Q: A tryptophan lies near a cluster of arginines at this site on the target, the Ribonuclease P protein component. What suits a surface like that?

The target sequence is: MLAKNNRITRGAEYRATVRRGARFNGANTIAYVRFNRDSDVVRFGFIVSKAVGNAVVRNRVRRRLKAAAYDLLPRLSPAAVDGAGIDVVIRALPASAQVTWANLHGEVSRATDRFLSRHTTSPRDSRPRDTSEGNVRP

The starting minibinder, 86 residues long, is: SAEEVKKELDRILEKVIAGKMSEKEVKEAIQKILKKFPDRKSIRRIYKRLWKMLSELEKQKPPDPALIAKIEIAIDAVVEFAKANQ

Co-folded model of the target and the binder:
Amino acid sequence: MLAKNNRITRGAEYRATVRRGARFNGANTIAYVRFNRDSDVVRFGFIVSKAVGNAVVRNRVRRRLKAAAYDLLPRLSPAAVDGAGIDVVIRALPASAQVTWANLHGEVSRATDRFLSRHTTSPRDSRPRDTSEGNVRP
Amino acid sequence: SAEEVKKELDRILEKVIAGKMSEKEVKEAIQKILKKFPDRKSIRRIYKRLWKMLSELEKQKPPDPALIAKIEIAIDAVVEFAKANQ
């Protein structure tokens, strides 16, 4: 079960993540992932519109996405630190109603893995930095 | 204890897989184990075990929709209990 402190509860934070987050397109979901300076934890938000299906179908998809998020928290948590929390918004596409929990889990897992890979493997531009410099990272 | 929770839950799940429980009986059995072990760690253990079982049932070829529906009812019962006991 995904705890309250691991949920995005404010509309402005959903919108910031959709607007400014890195976007990862899957067959059944779109994931938006960003660092959040005002947080120190991993938080998830879910967008499951009426295009996905009726209330019963939407509740099933939402339940499955929440369970996938819960299962992925231990992998993501080490990357969330003070001043750099991680906000993840998962938008369900209509096809998500027709796939297994393992398919949804795998899609969300791959999106978050790609986000971490982009931000842990030095995304250095090719330009030199310089001057001083010497202050090179990690 | 974690061991007691696992033993009781596994007993329920064995009956479900064997086709020995209706959806109503599954819900009642899950409610009973949650009342017996209402602490947050036990609730989380039951929740994770049910999702693991659901994943295994969905991998079967062909999957059994009746078993999947029963495990989904069990998961919903855990979520309802957790909300009521916040």
């Amino acid at each position: 079960m995904l705890a309250k402190n691991n949920r995005i509860t404010r509309g402005a934070e959903y919108r910031a993540t959709v607007r400014r987050g890195a976007r990862f397109n899957g067959a059944n979901t779109i994931a938006y992932v960003r660092f959040n300076r005002d947080s120190d934890v991993v938080r998830f938000g879910f967008i499951v519109s009426k295009a996905v299906g009726n209330a019963v179908v939407r509740n099933r998809v939402r339940r499955r996405l929440k369970a996938a998020a819960y299962d992925l928290l231990p992998r993501l948590s080490p990357a969330a630190v003070d001043g750099a929390g991680i906000d993840v918004v998962i938008r369900a596409l209509p096809a998500s109603a027709q796939v297994t929990w393992a398919n949804l889990h795998g899609e969300v897992s791959r999106a978050t893995d790609r986000f971490l890979s982009r931000h842990t493997t030095s995304p250095r531009d090719s330009r030199p930095r310089d001057t001083s410099e010497g202050n090179v990272r990690p | 204890s974690a061991e007691e929770v696992k033993k009781e839950l596994d007993r329920i799940l064995e009956k479900v897989i064997a086709g020995k429980m209706s959806e109503k009986e599954v819900k009642e059995a899950i409610q009973k184990i949650l009342k017996k072990f209402p602490d947050r760690k036990s609730i989380r253990r039951i929740y994770k075990r049910l999702w693991k079982m659901l994943s295994e049932l969905e991998k079967q070829k062909p999957p059994d929709p009746a078993l999947i529906a029963k495990i989904e009812i069990a998961i919903d019962a855990v979520v309802e209990f957790a909300k009521a006991n916040q």

A: Every structure and outcome here comes from a prediction, and none from a measurement. The binder initially meets the target with helices 3 and 4. Its W51 rests against that tryptophan, target W101, while its E58, E72 and D76 face the arginines. Each substitution is made in the binder and compared with the working design, meaning the best one so far.

Q: Should I prioritize Y47F when choosing which binders to make?

A: No, deprioritize it; predicted binding falls. Y47, on binder helix 3, lies against target M1 and Y70. Phenylalanine keeps the ring and drops the hydroxyl, and the binder can no longer be placed reliably. Polarity on the ring may matter, though the contacts don't show why.

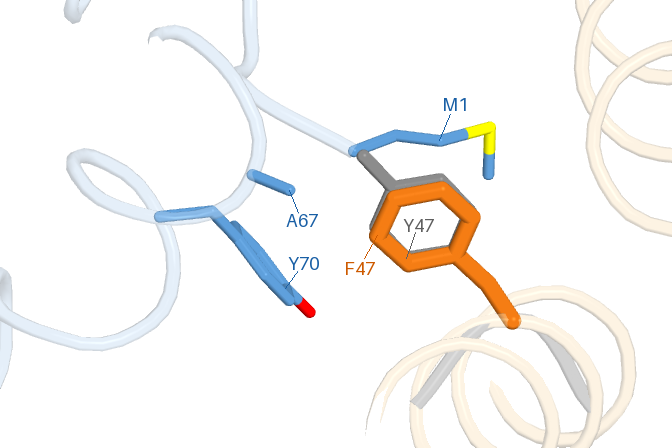
Y47F overlaid on the earlier pose near target M1, A67 and Y70, with the old side chain gray, the new one orange and target residues blue. These views use one predicted model apiece and draw its polar contacts as dashes; the text counts only contacts that most of the models share.

Q: Quick sanity check on A82L: gain, loss, or wash?

A: A predicted loss. A82, on binder helix 4, touches target M1, and with leucine the pose becomes uncertain. The space beside that methionine may be too tight for a larger side chain.

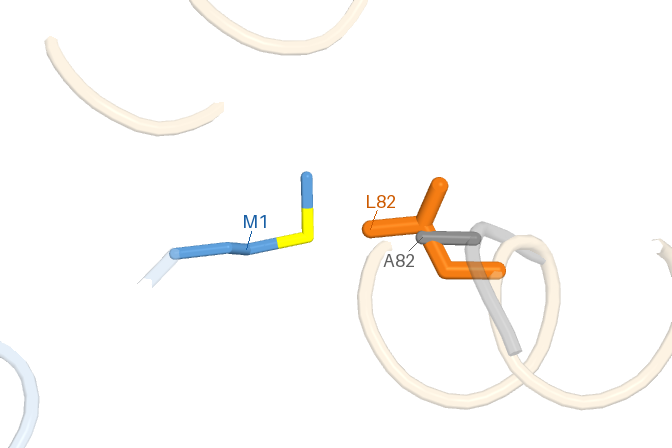
A82L overlaid on the earlier pose, beside target M1.

Q: Can you tell me how binding shifts, if at all, with E58T?

A: It is predicted to shift downward. From helix 3, binder E58 forms a salt bridge with target R64, touches T100 and hydrogen-bonds to the backbone of W101. The threonine variant has no dependable placement, plausibly because a short, neutral side chain cannot pair with the arginine.

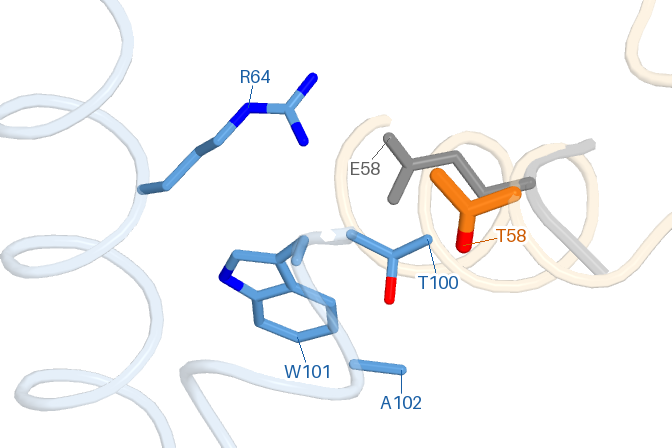
E58T overlaid on the earlier pose, with target R64, T100 and W101.

Q: Should S55P be a priority?

A: No; modelled binding falls. Binder S55 only grazes target W101, yet proline leaves the complex poorly defined. Proline lacks the backbone hydrogen-bond donor that a helix uses, so it probably disturbs helix 3.

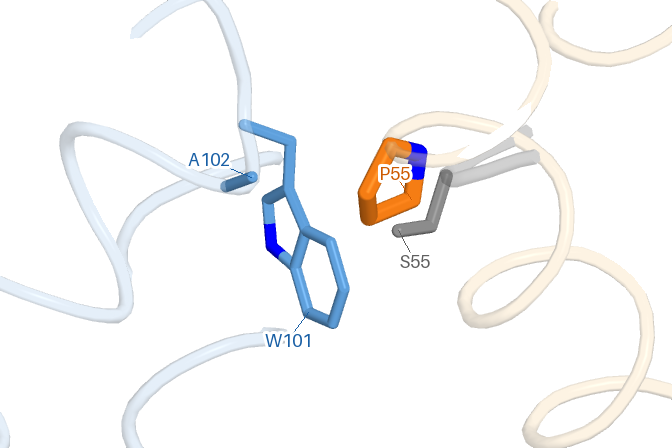
S55P overlaid on the earlier pose, near target W101 and A102.

Q: Is I43V a gain, a loss, or a wash?

A: A wash in the prediction, so I43 stays. This helix 3 isoleucine leans on target M1, which the shorter valine hardly reaches. That contact appears to contribute little.

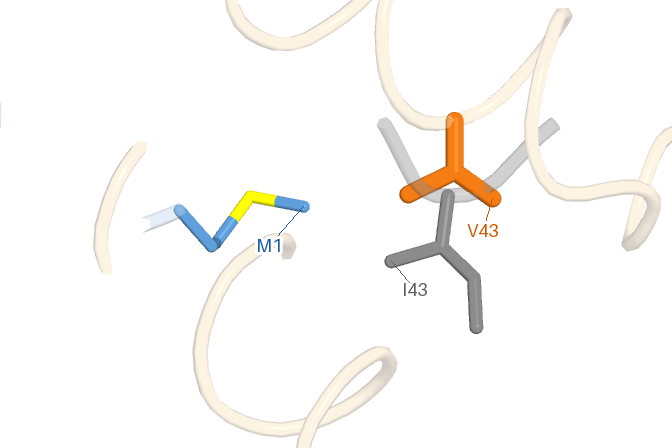
I43V beside target M1.

Q: How does binding shift, if at all, with E58D?

A: Downward, as computed, and the binder finds no clear position. Aspartate keeps the charge but is a carbon shorter. Taken with E58T, this suggests that pairing with target R64 takes glutamate's reach as well as its charge.

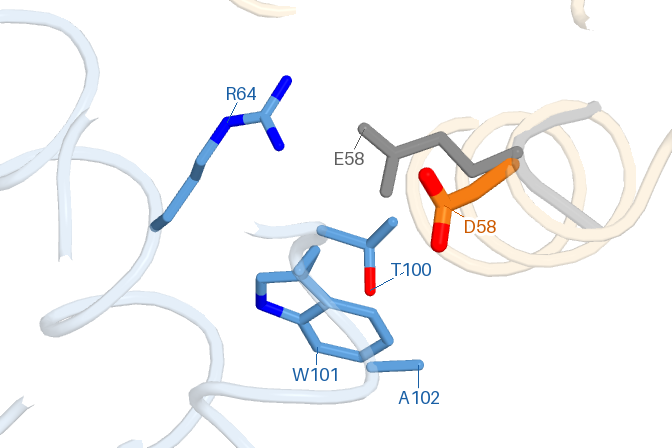
E58D overlaid on the earlier pose, with target R64, T100 and W101.

Q: Should I put K48R high on the list to make?

A: Yes; predicted binding rises greatly, and this becomes the working design. On binder helix 3, K48 only brushes target Y70, whereas R48 lies against target D71 and forms a salt bridge with it. Arginine's broad, flat charged group is well suited to a carboxylate.

The interface also adjusts around it. Binder R44 gains a hydrogen bond to the backbone of target Y70 and contact with P74, and binder Y47 reaches target A67. Binder E58 lets go of target T100 and W101, and binder E72 loses its salt bridge to target R63. The benefit may come from this whole rearrangement.

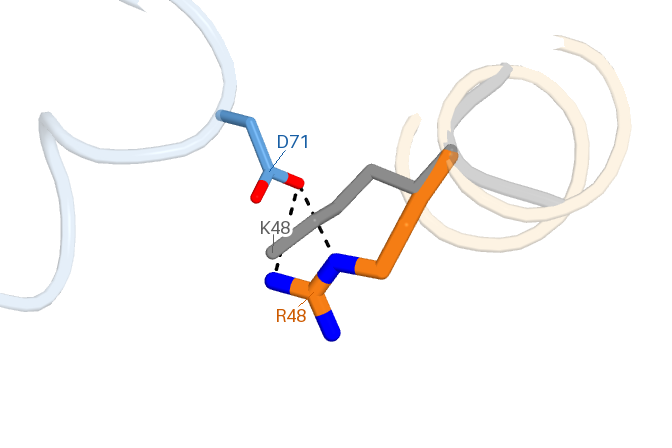
K48R beside target D71, with the old binder overlaid on the new pose.

Q: Quick check on K52E: gain, loss, or wash?

A: A predicted gain, so the working design now carries K48R/K52E. Both lysine and glutamate at this helix 3 position rest on target W101, so the local contact doesn't explain it. Swapping a positive charge for a negative one may suit this arginine-rich target. The salt bridge from binder E72 to target R63 also returns.

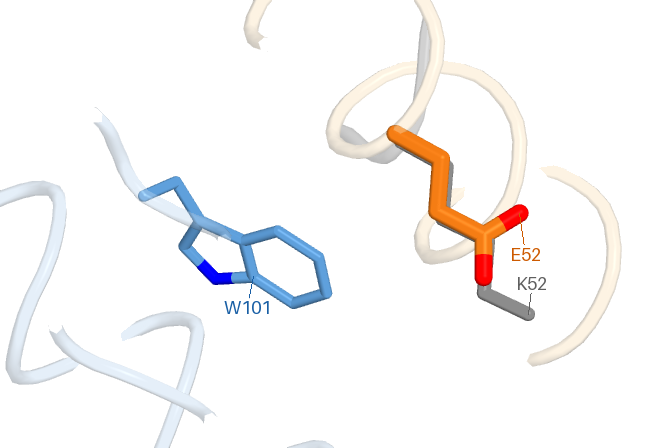
K52E beside target W101.

Q: Which way, if any, does binding shift with R48K?

A: Sharply downward in the model, so R48 stays. Lysine scarcely reaches target D71, and the salt bridge goes. Binder R44 loses its hold on the target's Y70 backbone and P74, and binder Y47 leaves target A67. Earlier contacts return, from binder I43 to target M1 and from binder E58 to target T100 and W101, without making up the difference. Positive charge alone seems insufficient here.

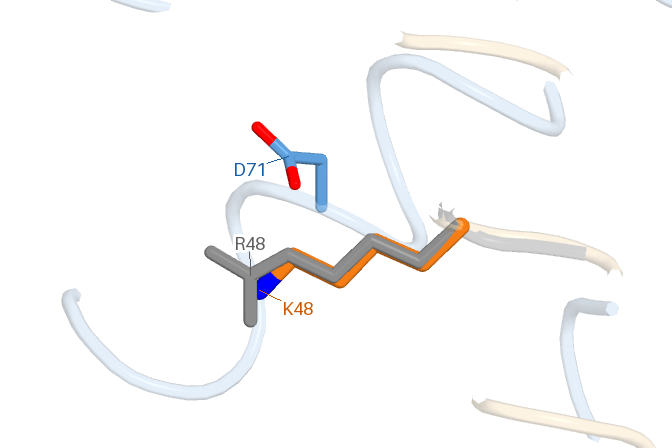
R48K beside target D71, with the old binder overlaid on the new pose.

Q: Would you prioritize W51I?

A: No; expected binding falls steeply. Binder W51, on helix 3, nestles among target R63, R64, A67 and W101, and with isoleucine no trustworthy pose emerges. A broad indole can lie against both arginine side chains and another aromatic ring, a surface that a small branched residue probably cannot cover.

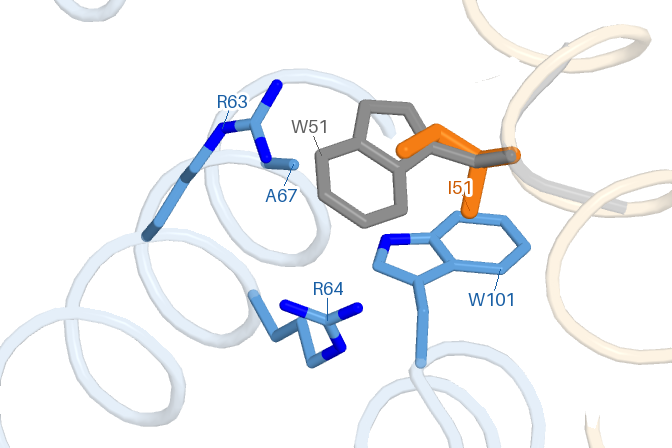
W51I overlaid on the earlier pose, among target R63, R64, A67 and W101.

Q: And Y47L: gain, loss, or wash?

A: A large predicted loss. Binder Y47 now spans target M1, A67 and Y70, and leucine leaves the binder's placement in doubt. Hydrophobic bulk apparently cannot stand in for a flat ring with a polar edge.

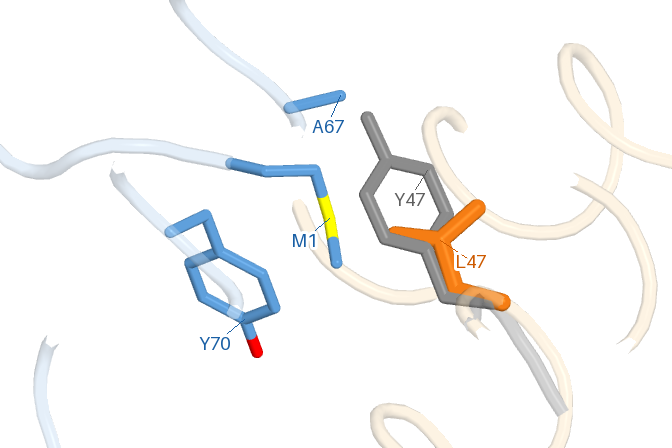
Y47L overlaid on the earlier pose, with target M1, A67 and Y70.

Q: Could you tell me whether binding shifts with D76E?

A: It doesn't shift appreciably in the prediction, and D76 is kept. Either acid on binder helix 4 forms a salt bridge with target R63, whose flexible side chain may absorb the difference in length.

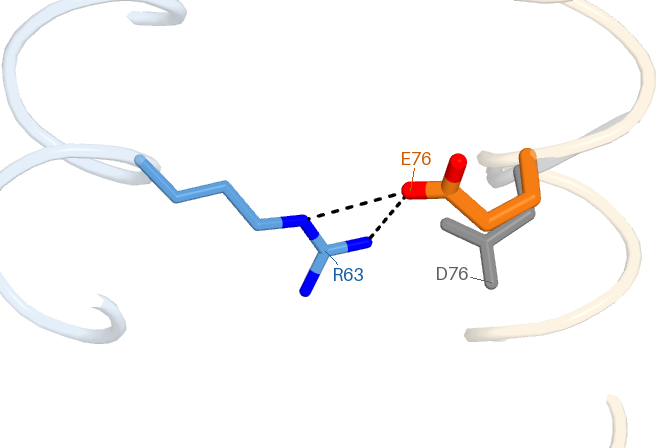
D76E beside target R63.

Q: Does L54Q deserve priority?

A: There's no particular reason to favor it; computed binding is about the same, and L54 stays. Leucine and glutamine alike only skim target R64 from helix 3, which may be why the added polarity matters little.

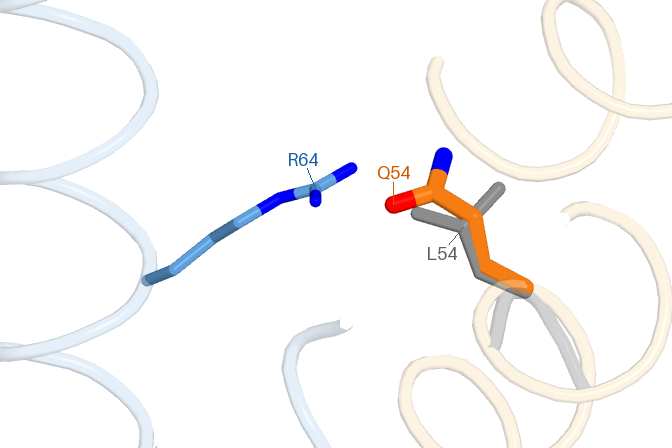
L54Q beside target R64.

Q: Gain, loss, or wash for K59Y?

A: A wash, as modelled, so K59 remains. This helix 3 lysine touches target T100, while tyrosine finds no lasting partner. Binder S55 also loses contact with T100, and binder E72 loses its bridge to target R63. Those contacts look dispensable, which argues against crediting that bridge for the K52E step.

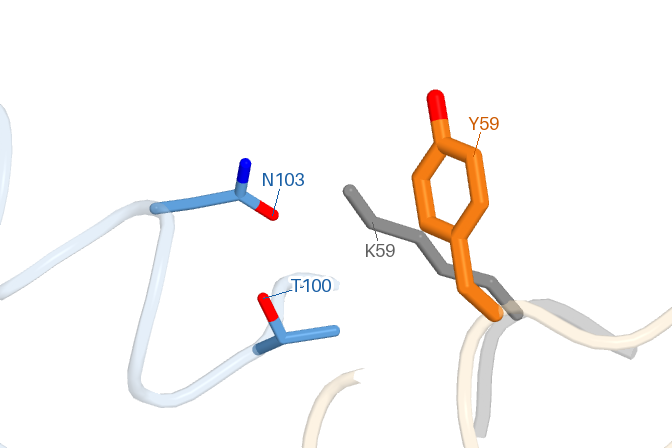
K59Y near target T100 and N103.

Q: What shift in binding, if any, comes with Y47V?

A: A large downward one is predicted, with no settled pose. Valine is probably too short to cover target M1, A67 and Y70 as the tyrosine does, and its branching near the backbone is less favorable in a helix.

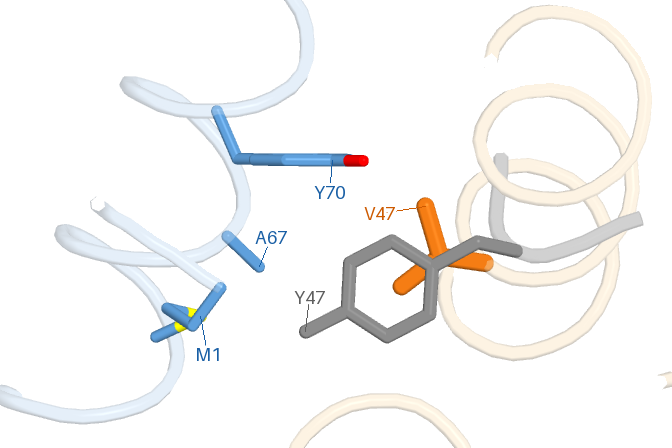
Y47V with target M1, A67 and Y70.

Q: When choosing what to make, should I favor S55H?

A: No, deprioritize it; predicted binding falls a long way. In the working design, binder S55 fits against target T100 and A102 and hydrogen-bonds to the backbone of A102. With histidine the arrangement of the complex is unclear. The ring likely crowds a close approach that suits a small hydroxyl side chain.

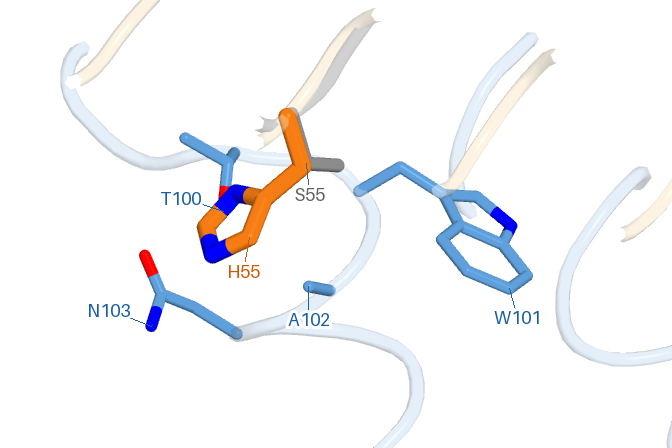
S55H overlaid on the earlier pose, with target T100, W101, A102 and N103.

Q: Sanity check on E52D: gain, loss, or wash?

A: A heavy loss in the prediction. Binder E52 rests on target W101, but aspartate makes no consistent contact with the target. The wider interface changes as it does with R48K: binder R44 and Y47 give up their newer contacts, while binder I43 and E58 recover their old ones. Since the charge is unchanged, length seems to matter, and both lysine and glutamate are long enough to reach the tryptophan.

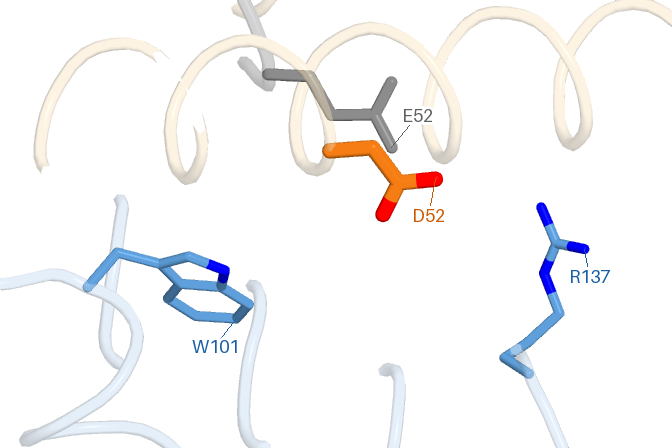
E52D with target W101 and R137.

Q: How does binding move, if at all, with Y47H?

A: It isn't predicted to move much, and Y47 stays. Histidine keeps the contacts with target M1, A67 and Y70, although binder E72 loses its bridge to target R63. Histidine and tyrosine both offer an aromatic ring with a polar group, a combination missing from phenylalanine, leucine and valine. That may be the requirement, though no specific hydrogen bond is evident.

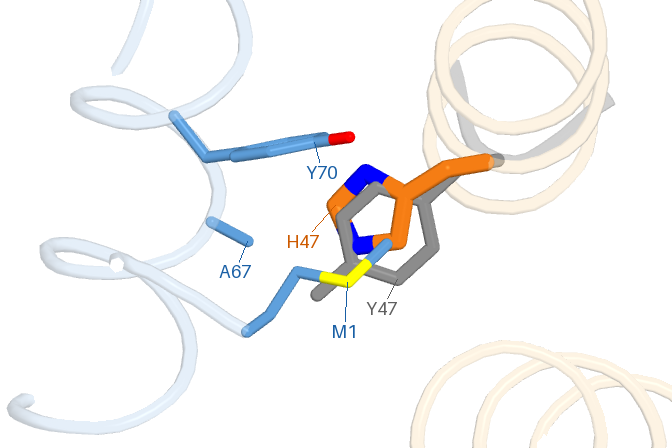
Y47H with target M1, A67 and Y70.

Q: Which design comes out best overall?

A: The K48R/K52E variant, which is predicted to bind far better than the start and has a confidently modelled interface. Its sequence is: SAEEVKKELDRILEKVIAGKMSEKEVKEAIQKILKKFPDRKSIRRIYRRLWEMLSELEKQKPPDPALIAKIEIAIDAVVEFAKANQ

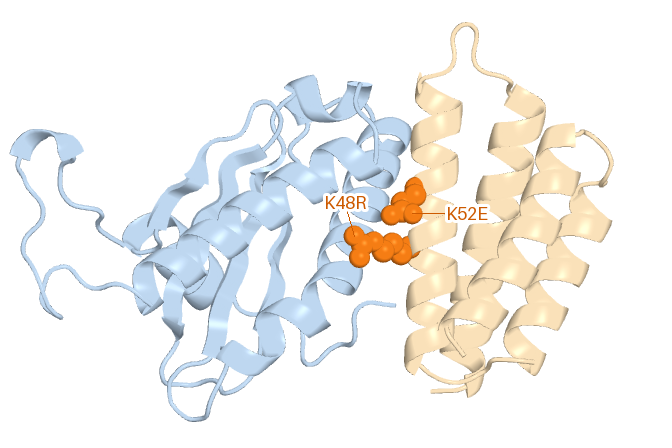
The whole final complex, with the target pale blue, the binder pale orange and the K48R/K52E side chains as orange spheres.

Q: So what does this target want from a binder?

A: The predictions favor an interface carried mainly by binder helix 3. They want tryptophan at 51 against target R63, R64, A67 and W101, and a polar aromatic at 47, tyrosine or histidine, across target M1, A67 and Y70. Arginine at 48 pairs with target D71 and gives the largest predicted gain, accompanied by binder R44 meeting target Y70 and P74. Glutamate is favored at 52, against target W101, and at 58, which pairs with target R60 and R64 in the final design. Serine suits 55, close to the backbone of target A102.

On binder helix 4, either acid works at 76 opposite target R63, while V78, V79 and a small A82 gather around target M1. Binder positions 43, 54 and 59 tolerate the substitutions tried.

The predictions disfavor aliphatic replacements at binder positions 47 and 51, phenylalanine at 47, proline or a bulky ring at 55, and leucine at 82. They also warn against treating like charges as interchangeable: lysine at 48 and aspartate at 52 or 58 keep the charge, yet all lower predicted binding.